Side-chain replacements in a nanobody directed at a Novosphingobium zinc-ribbon protein

The site on this target, a zinc-ribbon domain-containing protein from Novosphingobium, posed a problem of mixed chemistry. Aromatic, aliphatic and sulfur-containing side chains lay among arginines, histidines and other polar groups, so a binder had to cover nonpolar surface without leaving buried polar atoms unpaired. All structures and binding outcomes described here were computed, and none was measured in an assay.

Target sequence: MPRWNAAGLMEPTSLTDAAALRLVVRPVCRCGHSMTFDPHGLWWHFHQRGWDDRLSQVRNRFWCICCRSQWHKKVRPLRIETVTERSAAVVLPMPPEREWKRQSRALR

Starting nanobody (VHH) sequence: EVQLVESGGGLVQPGRSLTLSCAASGFKFRLYRMGWYRQAPGKQRELVAAIFDGRANYADSVKGRFTISRDNAKNSIYLQMNSLRPEDTALYYCAAFPWMKSGLYWGQGTQVTVSS

Modelled complex:
Amino acid sequence: MPRWNAAGLMEPTSLTDAAALRLVVRPVCRCGHSMTFDPHGLWWHFHQRGWDDRLSQVRNRFWCICCRSQWHKKVRPLRIETVTERSAAVVLPMPPEREWKRQSRALR
Amino acid sequence: EVQLVESGGGLVQPGRSLTLSCAASGFKFRLYRMGWYRQAPGKQRELVAAIFDGRANYADSVKGRFTISRDNAKNSIYLQMNSLRPEDTALYYCAAFPWMKSGLYWGQGTQVTVSS
């Protein structure tokens, strides 16, 4: 479930929340590298695999490709941000419309 | 639709060279870590080489013999394989990684056979 922050804004706590709020998902590494993901495609990727989509758990499925290439290290993102952007750099295969509609109805 | 199409495999004698190519489409190519994997019969798929942001890494078994390169203008990666050995015989796959732990997109593979 999304939560209110100190600024009074609704913040997602899961990929489901991010997709429902149309927020781009951005893993950020301490090295400064980041990447933006379309929330619906990323949600579908996790959904198909039965993975926990809470943002605190989502970071465990990533590693920074910059650190992987530069130092051969498996580094998880420092954090997963959700941001308002027009488009994401990475759009994973999108959910079938009926699957997302089923999920979004369940959020009501 | 994402596509990764490998080419350049074949039958070669030990000590010879071969160049593999992988053409990519359907994603923002320059943002992905790209790599070559191989699978020999009865063995697990293993990383051969990967490249991102001008930096390459290699399996120990191919260091000094194989070179991965990348051409972002052609949405392609290449594997130059020199001093080929029979143990390099495998099905070679192109893969793309967008921060995921394992490869997200995979090609169908190209066969390399090194035999006398």

Residues were numbered sequentially along each chain, not by an antibody scheme, and belong to the binder unless labelled as the target's. Each trial was made on, and compared with, the best design up to that point, termed the template.

Trial 1 tested Y32A in CDR1, where the tyrosine grazed target I65 and V90. The variant showed greatly reduced predicted binding, and it could not be placed reliably on the target. Although its contacts were light, the ring may have supported the loop in a way that a methyl group could not.

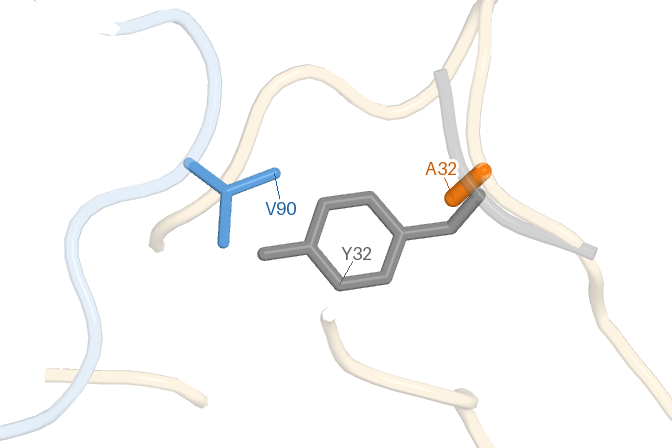
Y32A is laid onto the template's pose near target V90, with the old side chain gray, the new one orange and target residues blue. The close-ups each come from a single predicted structure, whose polar contacts are dashed; only those that persist from model to model count as bonds in the text.

Trial 2 introduced K28P in CDR1, replacing a lysine that brushed target A88 and A89. In this variant, the modelled interaction was much weaker than in the template. No dependable binding geometry emerged, so the contacts offered no explanation.

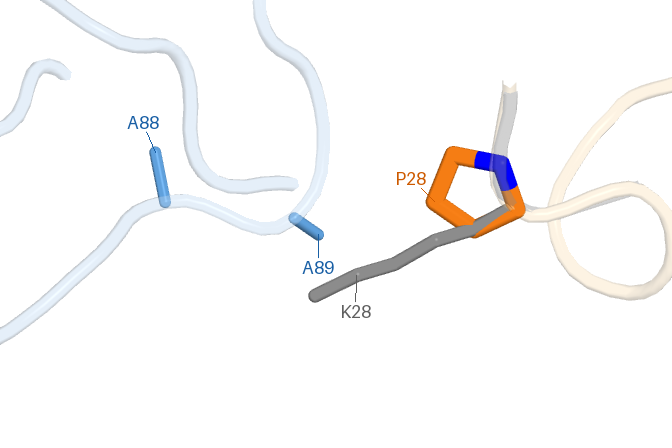
K28P is laid onto the template's pose beside target A88 and A89.

Trial 3 tested R55V/S102D. R55 in CDR2 rested against target S69 and Q70, whereas S102 in CDR3 had no consistent partner. Relative to the template, the pair strengthened the predicted association and was carried forward. V55 kept only light contact with target S69 and Q70, D102 grazed target H45 and W51, and K101 gained contact with target F62. Lowering the binder's positive charge may have suited this arginine-bearing site, but neither replacement was tested alone.

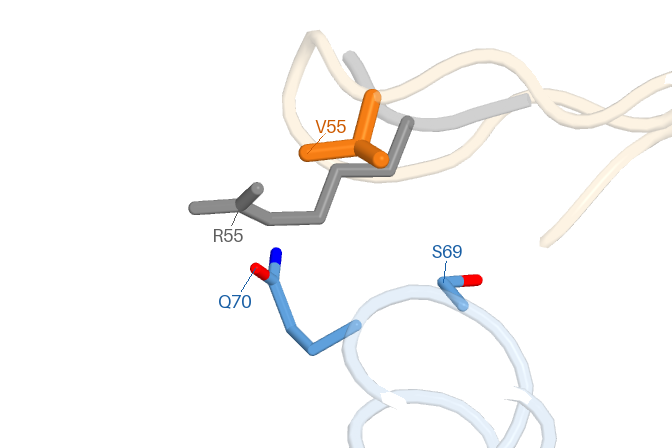
R55V is shown with target S69 and Q70.

Trial 4 made the CDR3 replacements D102T/Y105R. D102 lightly touched target H45 and W51, as Y105 did target V91. With these changes, the binder was predicted to grip the target far less well, and its placement was uncertain. Removing an acid and adding an arginine may have been electrostatically unfavorable, although loss of the aromatic ring could also have mattered.

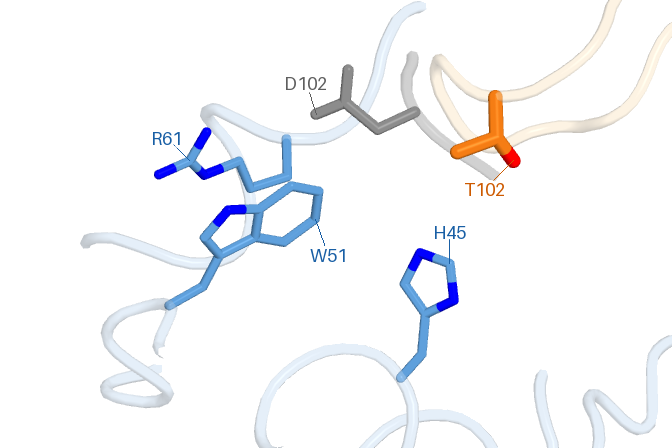
D102T is shown with target H45, W51 and R61.

Trial 5 tested K28R/R33N in CDR1. K28 brushed target A88 and A89, while R33 lay against target I65 and R68, despite the like charge of the latter, and hydrogen-bonded to target S69. Predicted affinity declined sharply from that of the template, with no reliable model of the complex. Asparagine may have been too short to preserve the contacts of R33, but a cost from K28R could not be excluded.

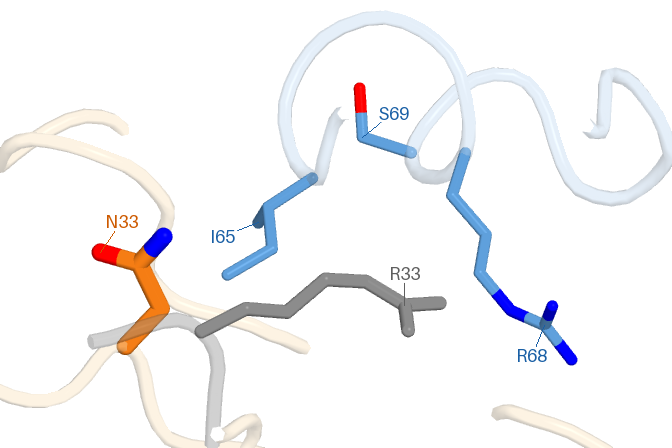
R33N is shown with target I65, R68 and S69.

Trial 6 combined K28P/G103L. K28 still brushed target A88 and A89, and G103 in CDR3 made no sustained contact. The variant showed improved predicted binding and became the template. P28 settled against target A89, and Y32 gained a hydrogen bond to the backbone of that alanine. L103 had no steady partner, and M100 lost contact with target H45. Because K28P had been harmful in trial 2, its effect apparently depended on G103L, on the earlier R55V/S102D, or on both.

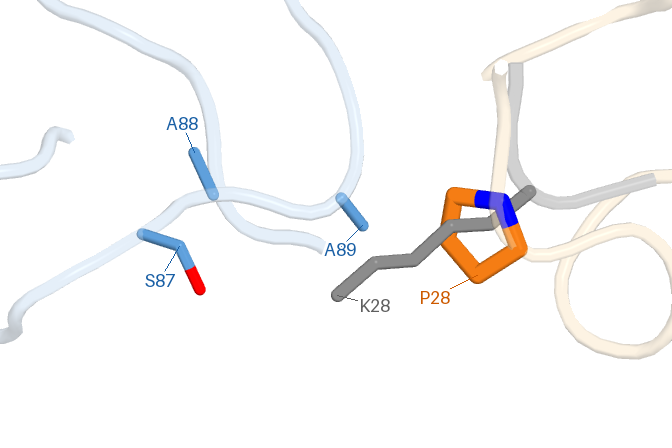
K28P is shown with target S87, A88 and A89.

Trial 7 introduced F52D in CDR2, where the phenylalanine covered target H33, I65, C66 and S69. In this variant, the computed interaction was far weaker than in the template, and no trustworthy arrangement was found. A short carboxylate, costly to remove from water, was probably a poor substitute for a broad ring on this partly nonpolar patch.

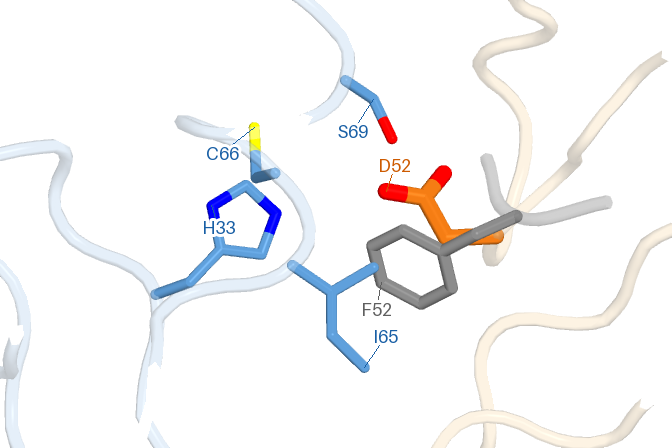
F52D is shown with target H33, I65, C66 and S69.

Trial 8 tested D53Y at the adjacent CDR2 position, where the aspartate just reached target Q70. Relative to the template, the replacement greatly weakened the predicted association. Y53 grazed target H33, and M100 regained contact with target H45. These small shifts did not explain so large a decline, which may have reflected the added bulk or the lost negative charge.

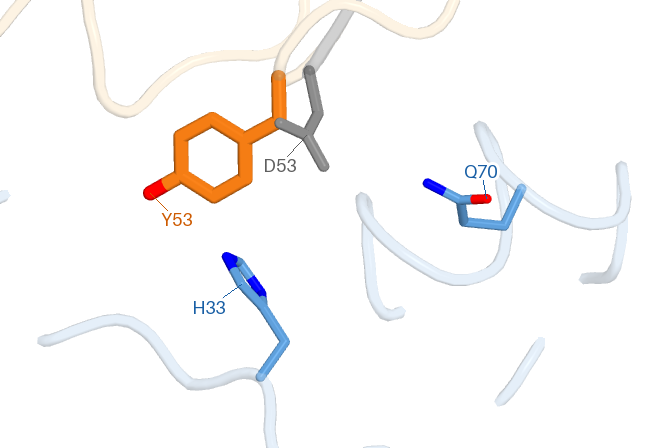
D53Y is shown with target H33 and Q70.

Trial 9 combined R33N/M100L. R33 contacted target I65 and hydrogen-bonded to target S69 near target R68, and M100 in CDR3 nestled against target F37, L42 and F62. With this pair, the binder was expected to hold the target much more loosely, and it could not be positioned with confidence. Branched leucine may have fitted less well than flexible methionine, but R33N, shared with trial 5, could have accounted for the loss by itself.

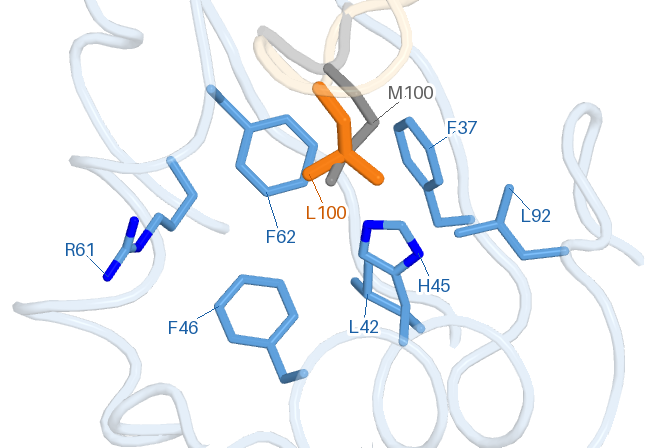
M100L is shown with target F37, L42, H45, F46, R61, F62 and L92.

Trial 10 tested F52I/M100Q. F52 lay across target H33, I65, C66 and S69, and M100 against target F37, L42 and F62. Computed affinity fell far below that of the template, and the bound geometry was unresolved. Losing a flat ring at one patch and bringing a polar amide to the other were both plausible causes, which this trial could not separate.

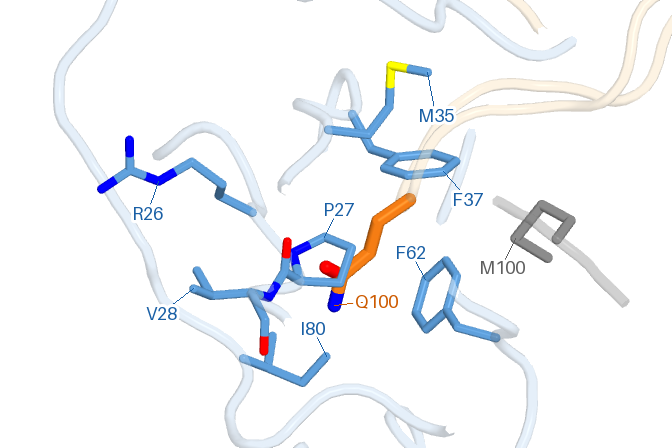
M100Q is laid onto the template's pose with target R26, P27, V28, M35, F37, F62 and I80.

Trial 11 introduced V55G in CDR2, where the valine lightly touched target S69 and Q70. The variant showed reduced predicted binding. G55 kept both light contacts, the backbone of D53 gained a hydrogen bond to target Q70, and M100 met target H45, but Y32 lost its bond to the backbone of target A89. Glycine may have made CDR2 too flexible, subtly changing how the whole binder sat.

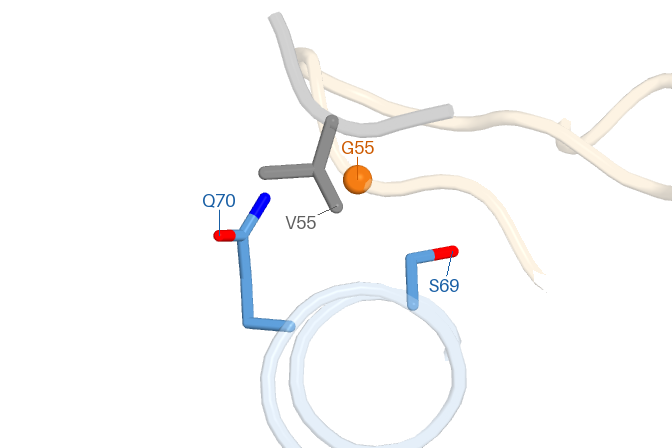
V55G is shown with target S69 and Q70.

Trial 12 combined Y32L/W99F. Y32 hydrogen-bonded to the backbone of target A89 and leaned on target V90. W99 in CDR3 was surrounded by target P27, C29, H33, S34, M35, F37, F62, W63, C64, I65 and P77, with a hydrogen bond to target H33 and a backbone-to-backbone one to target W63. In this variant, the modelled interaction was much weaker than in the template, and no reliable placement was obtained. Phenylalanine lacks the size and ring NH of tryptophan, and leucine lacks the tyrosine hydroxyl, so either could have sacrificed both packing and hydrogen bonding.

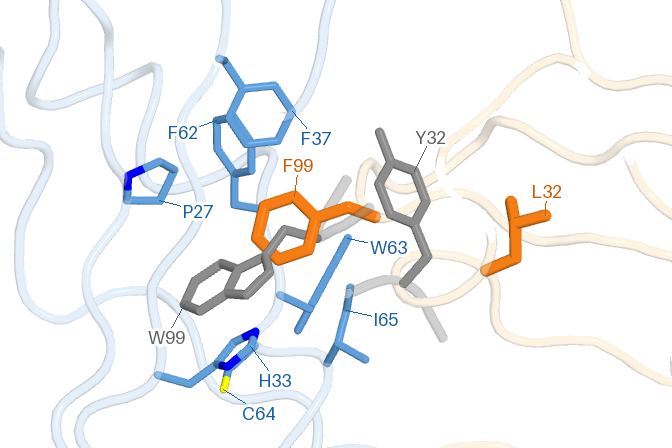
W99F and Y32L are shown with target P27, H33, F37, F62, W63, C64 and I65.

Trial 13 tested P28W/F52V. P28 rested on target A89, and F52 on target H33, I65, C66 and S69. Relative to the template, the pair severely weakened the predicted association and left the binding mode uncertain. Valine, like aspartate and isoleucine before it, probably could not cover the surface spanned by F52, although the bulky W28 may also have contributed.

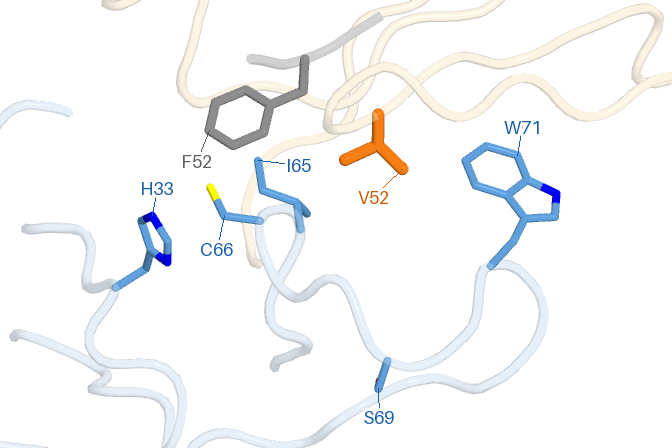
F52V is shown with target H33, I65, C66, S69 and W71.

Trial 14 introduced F97D in CDR3, where the phenylalanine only skimmed target I65. With F97D, the binder was predicted to grip the target better, and this variant became the template. D97 made fuller contact with target I65, and M100 gained contact with target L92. The smaller side chain may have let the loop seat more closely, and its charge may have eased repulsion between R33 and target R68.

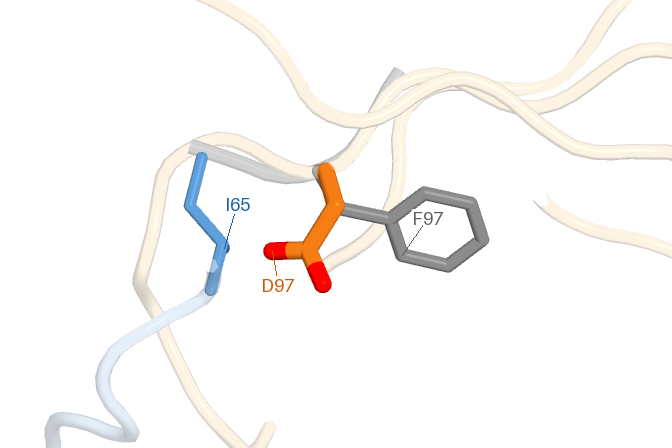
F97D is shown with target I65.

Trial 15 combined Y32V/D102Q. Y32 hydrogen-bonded to the backbone of target A89 and contacted target V90, and in this template D102 formed a salt bridge with target R61. Predicted affinity dropped steeply from that of the template. V32 merely brushed target I65, as Q102 did target W51, while D97 gained a salt bridge with target R68. That gain apparently did not offset the lost interactions, whose separate costs were not resolved.

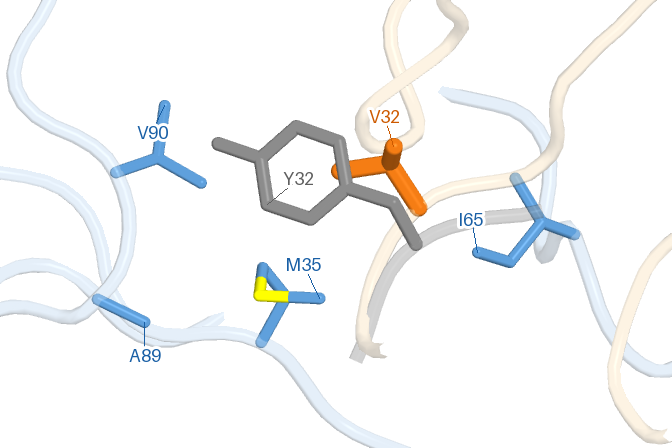
Y32V is shown with target M35, I65, A89 and V90.

Trial 16 tested K101L in CDR3. The lysine hydrogen-bonded to the backbone of target N60, paired backbone-to-backbone with target R61, and lay along target R61 and W63. The variant showed greatly reduced predicted binding. L101 retained the packing and backbone pairing but not the bond to target N60. The Y32 hydrogen bond to target A89 and the D102 salt bridge also disappeared, while M100 gained contact with target H45. The lysine amine, which leucine cannot mimic, probably helped to align the wider interface.

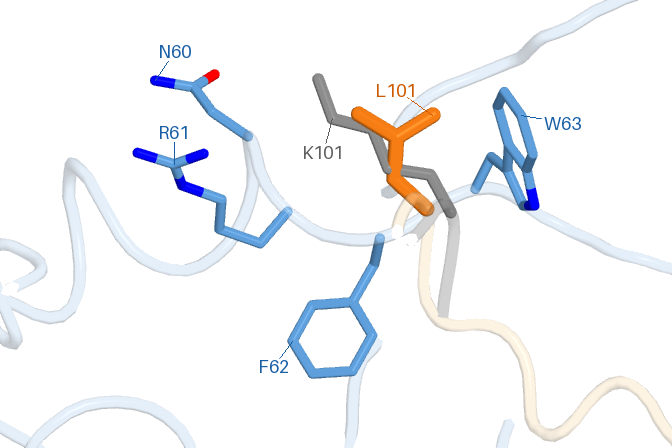
K101L is shown with target N60, R61, F62 and W63.

The best design overall was that of trial 14, carrying K28P/R55V/F97D/S102D/G103L. It was predicted to bind far better than the starting nanobody, and its interface was modelled with confidence.

Final sequence: EVQLVESGGGLVQPGRSLTLSCAASGFPFRLYRMGWYRQAPGKQRELVAAIFDGVANYADSVKGRFTISRDNAKNSIYLQMNSLRPEDTALYYCAADPWMKDLLYWGQGTQVTVSS

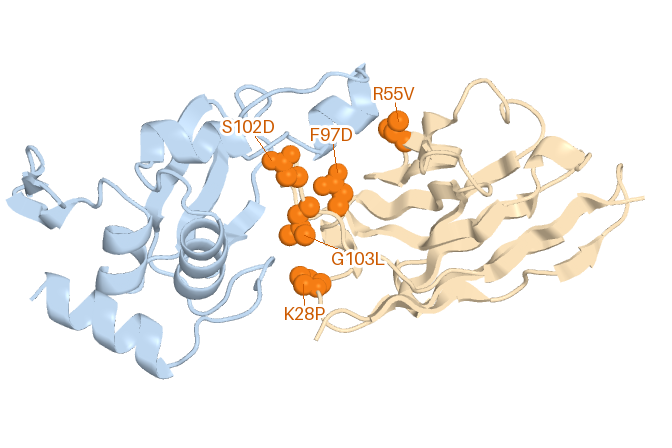
The final complex is shown with the target pale blue, the binder pale orange and the side chains that differ from the start as orange spheres.

The predictions favored an interface centered on CDR3, with tryptophan at 99 in the largely nonpolar pocket and methionine at 100 against target F37, L42, F62 and L92, although neither was varied alone. Beside them, they favored lysine at 101 to reach the backbone of target N60, aspartate at 102 to pair with target R61, and aspartate over phenylalanine at 97. The preferred supporting residues were an aromatic ring at 52, aspartate at 53, valine over glycine at 55, and hydrogen-bonding tyrosine and arginine at 32 and 33. Proline at 28 was favored only in designs that also carried V55, D102 and L103, the last of which contacted target L92 in the final model. The predictions argued against shrinking the aromatics at 32, 52 and 99, placing a bulky ring at 53, or removing side chains that formed hydrogen bonds or salt bridges with the target.